# Editing a nanobody against a Flavobacteriales GTP-binding protein

The target is a GTP-binding protein from Flavobacteriales: MENHTLTHEFPEYEVKIRNLKAADESFKKLYVNYEEVNALIAHYEDGGENHTTDEHLTDLRRKRVHLKDDIYAFLNQH

The starting nanobody, numbered sequentially rather than by an antibody scheme: QVQLVETGGGLVQPGGSLRLSCTASGFKFKGSVMYWVRQAPGKGLEWLSGIFRSGDLISYARSVKGRFTISRDNAKNTLYLQMNSLQPDDTAVYFCVKYKFKGGSGKLLAYWGQGTQVTVSS

Predicted complex (target, then binder):
């Protein structure tokens, strides 16, 4: 099982993430998008009555990868 | 207290167009992830399109990509679905769905409208 929280993905950047989230609107947008996509993936992977198509879930996972890459690039520029 | 009301459905000929609206109340519309889904007679729910808080993240199912356009107007608390080149297979009840995110839990609450009927027939 993979933990995709930003603090797990980027533990060395925890303070920087907190500061940028508060101070930079572009970073905050990336952060919020990542959290929402991640929450949707977890929701549909939980099963039961929380179903979606494989196509939709693949799209969400692709979006999560792209957002993670954008966040990493942002963190390395500052 | 969350309310979602779909309007704009109706009877249309094949090849025609309709614009669906979903008016939201009881939550802050800006910052919500919202979806359109449909249910054809005797069939299960089909995800069609989603739009995220930023408005930059938009997705479409292959069955509607290129024909349907999702959009939102945060000032009017309204989600839209522009549907073009409609065919009989698009006949369904169309629902808007809003997800409420709970921090830390990974659980979501889904709120559904009551739906609007779209019928495509000659």
């Amino acid at each position: 099982m993979e933990n995709h929280t930003l603090t797990h993905e980027f533990p060395e950047y925890e303070v920087k993430i907190r500061n940028l989230k508060a101070a930079d609107e572009s970073f905050k947008k990336l952060y919020v998008n990542y959290e929402e996509v991640n929450a949707l993936i977890a929701h549909y992977e939980d099963g039961g009555e929380n179903h979606t198509t494989d196509e939709h879930l693949t799209d969400l996972r692709r979006k999560r990868v792209h957002l993670k890459d954008d966040i990493y690039a942002f963190l390395n520029q500052h | 207290q969350v309310q979602l009301v779909e309007t704009g459905g109706g009877l249309v000929q094949p090849g025609g167009s309709l614009r669906l609206s979903c008016t939201a109340s009881g939550f802050k519309f800006k910052g919500s992830v919202m979806y359109w889904v449909r249910q054809a007679p005797g069939k299960g729910l089909e995800w069609l399109s989603g739009i995220f808080r930023s408005g930059d993240l938009i997705s479409y199912a292959r069955s509607v990509k290129g024909r349907f356009t999702i959009s939102r107007d945060n000032a009017k608390n309204t989600l839209y679905l522009q549907m073009n080149s409609l065919q009989p297979d698009d006949t369904a009840v169309y629902f808007c769905v809003k997800y409420k995110f709970k921090g830390g839990s990974g659980k979501l609450l889904a709120y559904w409208g009551q739906g609007t009927q779209v019928t495509v027939s000659s």

Every structure and binding outcome here is a computer prediction, not a measurement.

Step 1. In our computational screen, Y35I, S54R, L57I and S59R are predicted to weaken binding sharply. Beforehand, Y35 in the binder's CDR1 loop hydrogen-bonds to target H56, and S59 in CDR2 to target D59 and K63. The variant has no reliable pose, but isoleucine cannot make the first bond, and arginine may be repelled by target K63.

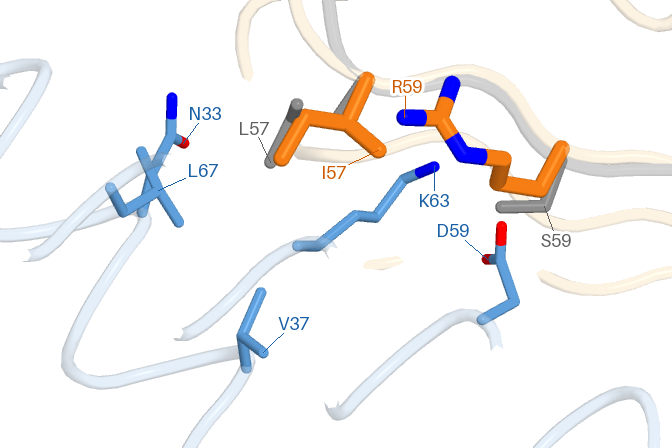
S59R and L57I laid onto the parent's pose near target N33, D59 and K63, with old side chains gray, new ones orange and target residues blue. These views use one predicted model apiece and draw its polar contacts as dashes; the text counts only contacts that most of the models share.

Step 2. As for Y99F and S105T in CDR3, the binder ends up with better predicted binding. Position 99 gives up its hydrogen bond to target Y44 but still rests against target L40, suggesting the hydroxyl is dispensable. Position 105 makes no lasting contact either way. Both edits enter the parent sequence.

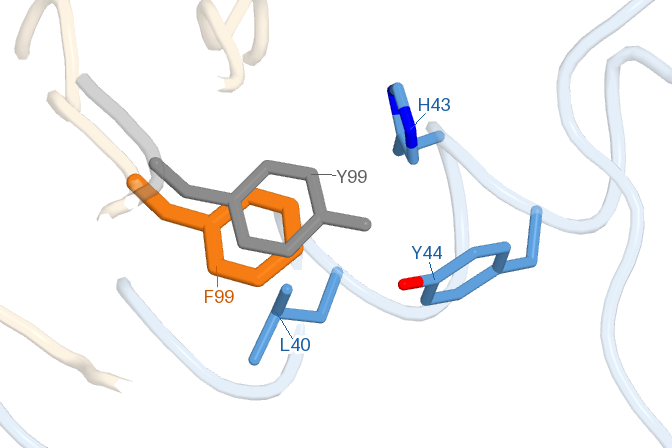
Y99F beside target L40, H43 and Y44.

Step 3. The model says F52H, F99Y, F101H and L108H greatly weaken the interface, leaving no dependable pose. The original residues, in CDR2 and CDR3, cover target V37, A39 and L40. More polar replacements probably suit this greasy stretch of helix poorly, and the parent sequence stays.

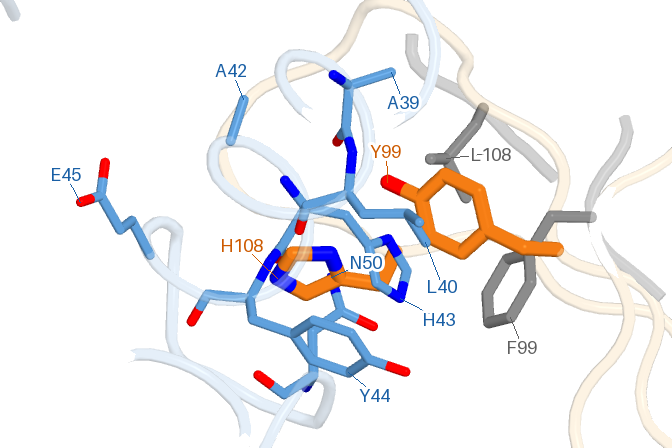
L108H and F99Y laid onto the parent's pose near target A39, L40, H43 and Y44.

Step 4. Our screen predicts much weaker binding for G31S, V33P, G106P and K107R. V33 in CDR1 lies against target E36, while the other positions make little or no contact. The variant cannot be placed with confidence, and the old contacts don't explain why.

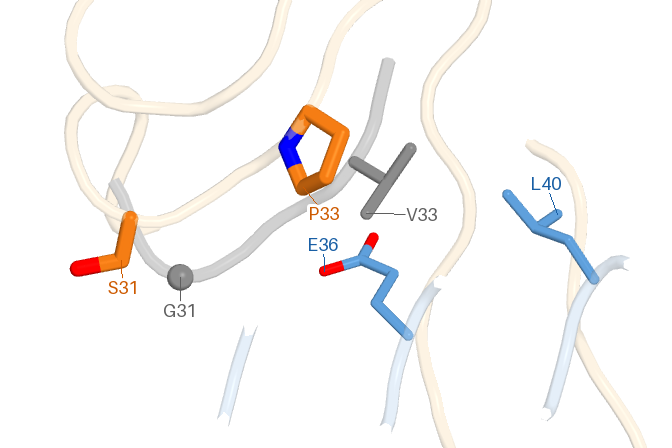
V33P and G31S near target E36 and L40.

Step 5. With R53L and S54Q in CDR2, the binder is expected to bind far worse, and no convincing pose emerges. R53 leans on target V32 and forms a salt bridge with target E36. Leucine offers that carboxylate no polar partner, a plausible cost, though S54Q may contribute.

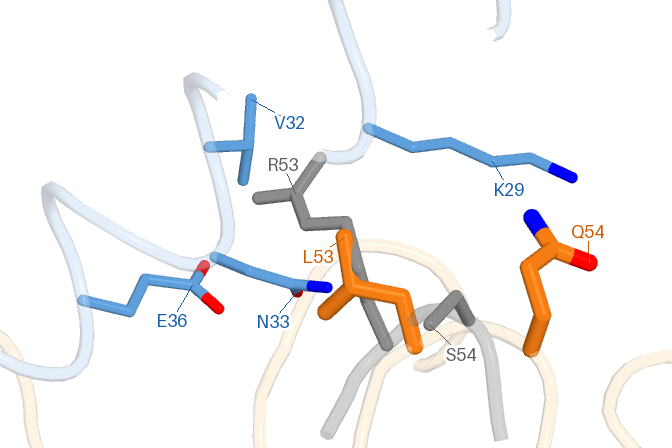
R53L and S54Q laid onto the parent's pose near target K29, V32, N33 and E36.

Step 6. According to the model, S54R and F101V badly weaken the interface. F101 in CDR3 covers target E35 and A39, while S54 grazes target K29. The new pose is uncertain, but valine may fall short of the helix, and arginine brings positive charge near a lysine.

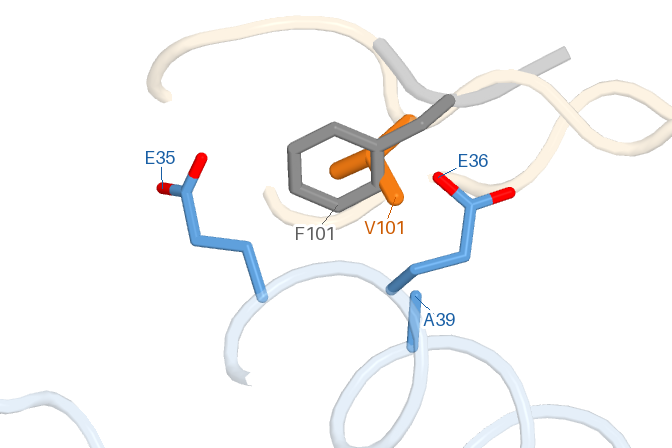
F101V beside target E35, E36 and A39.

Step 7. In the screen, F99L and L108E are predicted to weaken binding severely, with no settled pose. Both CDR3 residues touch target L40 in the parent, and L108 also meets target A39 and H43. Burying a charge on this largely nonpolar patch is probably costly.

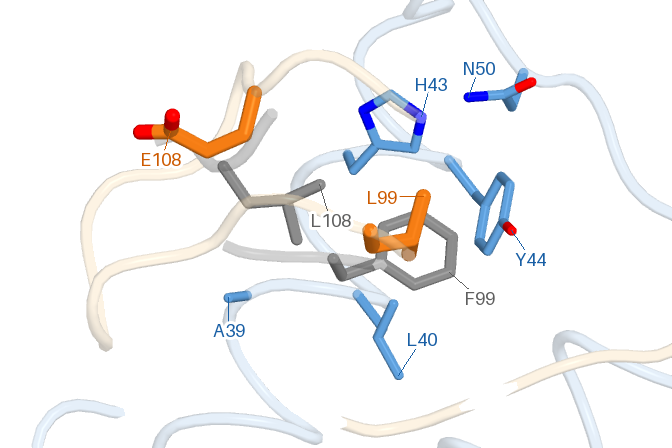
L108E and F99L near target A39, L40 and H43.

Step 8. As for G31S, V33A, G106P and A110P, predicted binding ends up far worse. Alanine trims the CDR1 side chain that meets target E36, and the prolines restrict the CDR3 backbone. Without a trustworthy pose, the cause remains open.

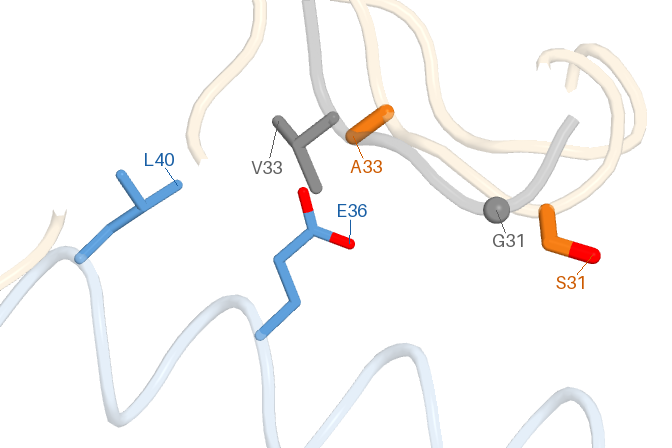
V33A and G31S near target E36 and L40.

Step 9. The model says R53S and S54T strengthen the interface. S53 replaces the salt bridge to target E36 with side-chain and backbone hydrogen bonds. Where S54 only brushes target K29, T54 nestles against target K29, V32 and N33 and hydrogen-bonds to the last. Small polar residues seem to fit CDR2 closely to the helix, and both join the parent sequence.

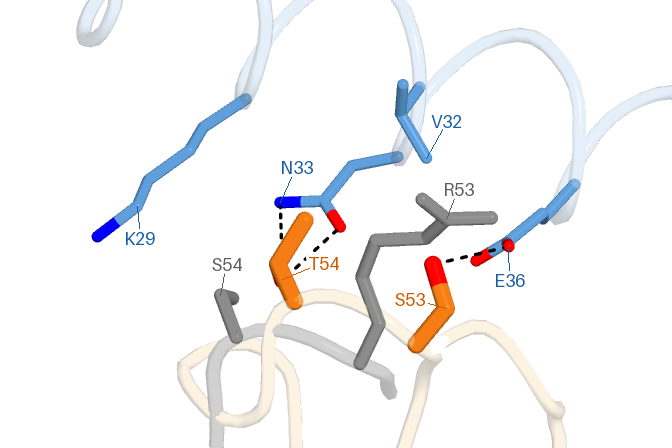
R53S and S54T beside target K29, V32, N33 and E36.

Step 10. Our screen predicts that K107R and A110P leave binding about unchanged. In CDR3, position 107 loses a glancing contact with target D46, and P110 picks up target H43 as L108 lets go of it. This looks like an even trade, and neither edit is kept.

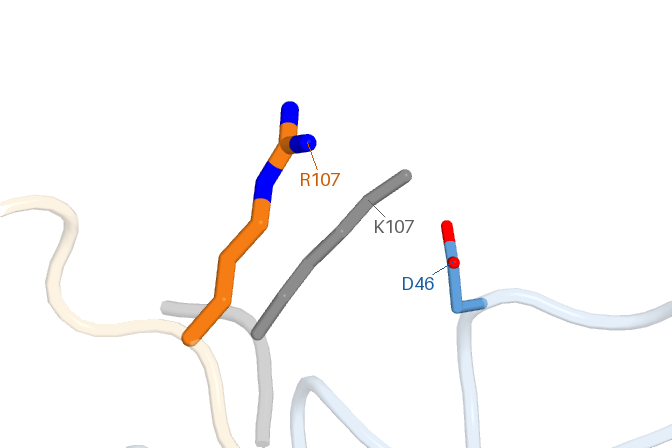
K107R near target D46.

Step 11. With F52Y and F99T, the binder ends up binding worse in the model. Y52 holds target V37 and L40 but loses target E36, and the smaller T99 hardly reaches target L40. Binder Y35 also slips off that leucine, so thinner hydrophobic cover may explain the decline.

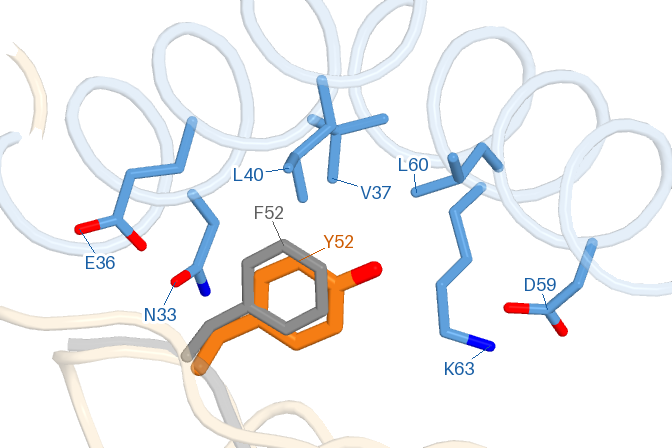
F52Y among target E36, V37, L40 and L60.

Step 12. The model says S53I, L57Q, F99L and F101V greatly weaken the interface, and it finds no reliable pose. Isoleucine lacks the hydroxyl that bonds to target E36, and glutamine replaces a leucine lying against target N33 and K63. CDR3 also loses its rings over target L40 and A39. Any of these could matter.

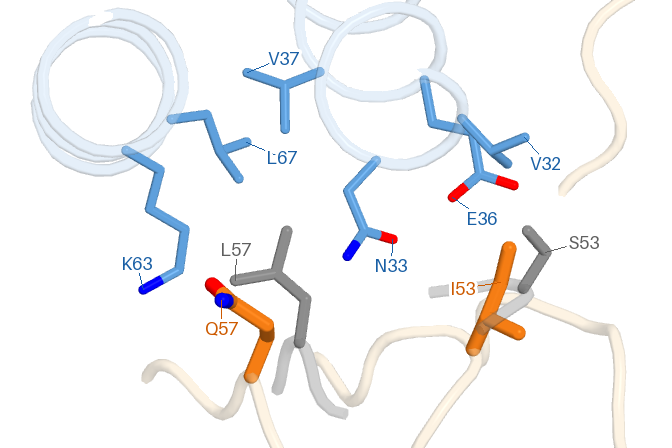
S53I and L57Q near target N33, E36 and K63.

Step 13. In our screen, V33L and D56P are predicted to weaken binding. Binder position 33 shifts from target E36 to L40, while proline removes a CDR2 hydrogen bond to target N33. T54 also loses its packing against target V32 and N33, suggesting a disturbed CDR2. The parent sequence is unchanged.

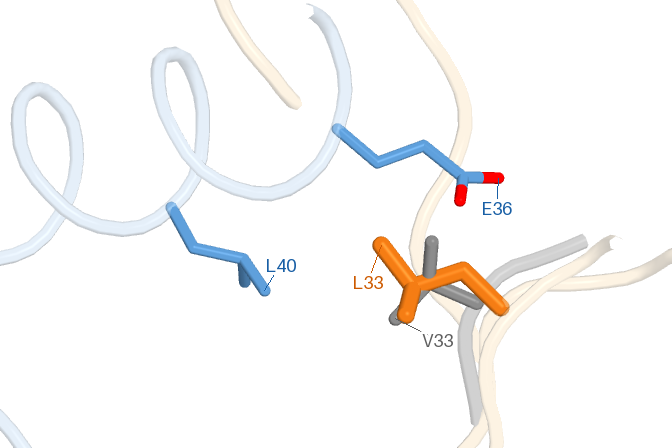
V33L beside target E36 and L40.

Step 14. As for S32A, M34E, I58K and G106P, the binder comes out with stronger predicted binding. A32 in CDR1 gains contact with target E36, and K58 in CDR2 turns a faint touch on target K63 into a backbone hydrogen bond, which needs no side-chain charge. E34 makes no lasting target contact, and position 106 still skims target A39. No edit can be credited alone, and all four are carried forward.

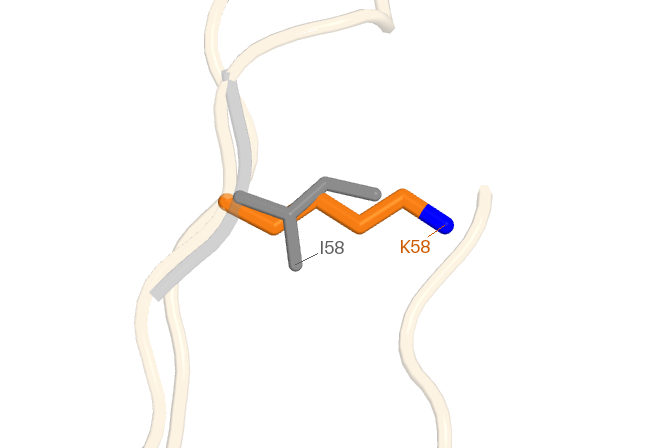
I58K, with no target residue close enough to be drawn.

Step 15. The model has T54S, L57W, F99W and L108I weakening the interface sharply. Serine loses threonine's snug fit on target K29, V32 and N33, along with its hydrogen bond. W57 leaves target N33 for L60, and I108 leaves target L40 for H43, while W99 keeps its predecessor's partners. The looser hold around target N33 is one likely cost.

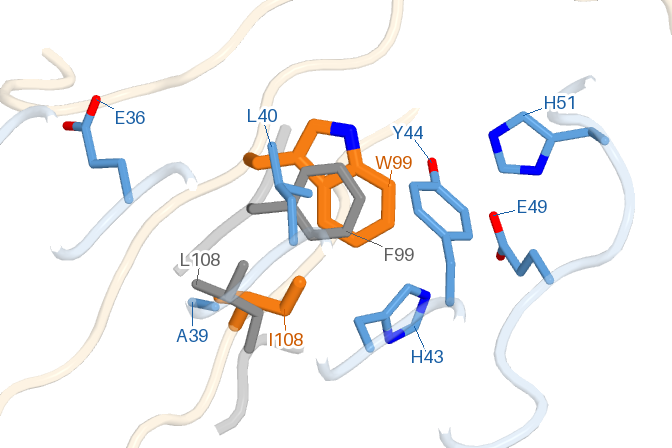
F99W and L108I near target A39, L40 and H43.

Step 16. Our screen predicts that G31S, V33P, Y35M and P106R strengthen binding. P33 lies against both target E36 and L40, though valine's backbone hydrogen bond is gone. M35 gives up a hydrogen bond to target Y44 and, like S31 and R106, makes only light contact. All four enter the parent sequence. G31S and V33P also appear in the unsuccessful step 4, so their effect probably depends on the surrounding sequence.

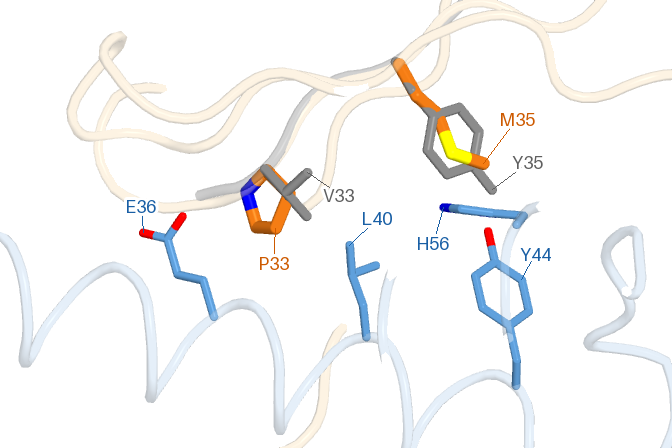
Y35M and V33P near target E36, L40, Y44 and H56.

Step 17. With T54S, D56F, S59I and F101Y, the binder is expected to bind worse. The CDR2 edits remove hydrogen bonds to target N33 and D59, and Y101 keeps target A39 but loses E36. New packing by I59 against target L60 and K63 apparently fails to compensate, and the edits are dropped.

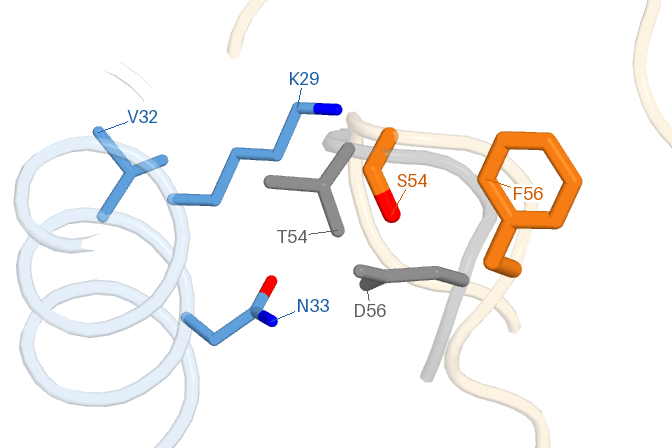
T54S and D56F near target K29, V32 and N33.

The best design is the one from step 16, with a confidently modelled interface and far better predicted binding than the start: QVQLVETGGGLVQPGGSLRLSCTASGFKFKSAPEMWVRQAPGKGLEWLSGIFSTGDLKSYARSVKGRFTISRDNAKNTLYLQMNSLQPDDTAVYFCVKFKFKGGTRKLLAYWGQGTQVTVSS

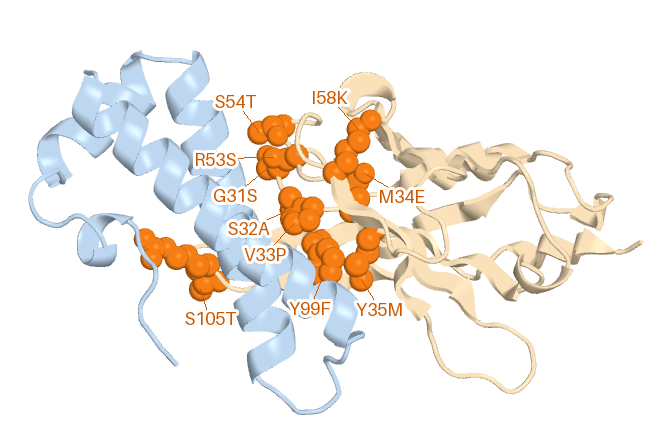
The final complex, with the target pale blue, the binder pale orange and side chains that differ from the start as orange spheres.

What does this target want from a binder? The predictions favor hydrophobic cover over target V37, A39 and L40, supplied by phenylalanines at binder positions 52, 99 and 101 and leucine at 108. In the final CDR1 setting, proline at 33 adds to that cover.

Beside this patch, they favor compact polar residues in CDR2: S53 bonding to target E36, T54 and D56 to target N33, and S59 to target D59. Binder L57 and the backbone of K58 engage target K63. The framework helps too, with W47 against target H56 and R62 forming a salt bridge with target E55.

The predictions disfavor sets of edits that shrink the phenylalanines, put polar or charged groups on the hydrophobic patch, trim T54 to serine, or replace CDR2's hydrogen-bonding residues with nonpolar ones. Because every step changes several residues, these preferences describe combinations more securely than any single edit.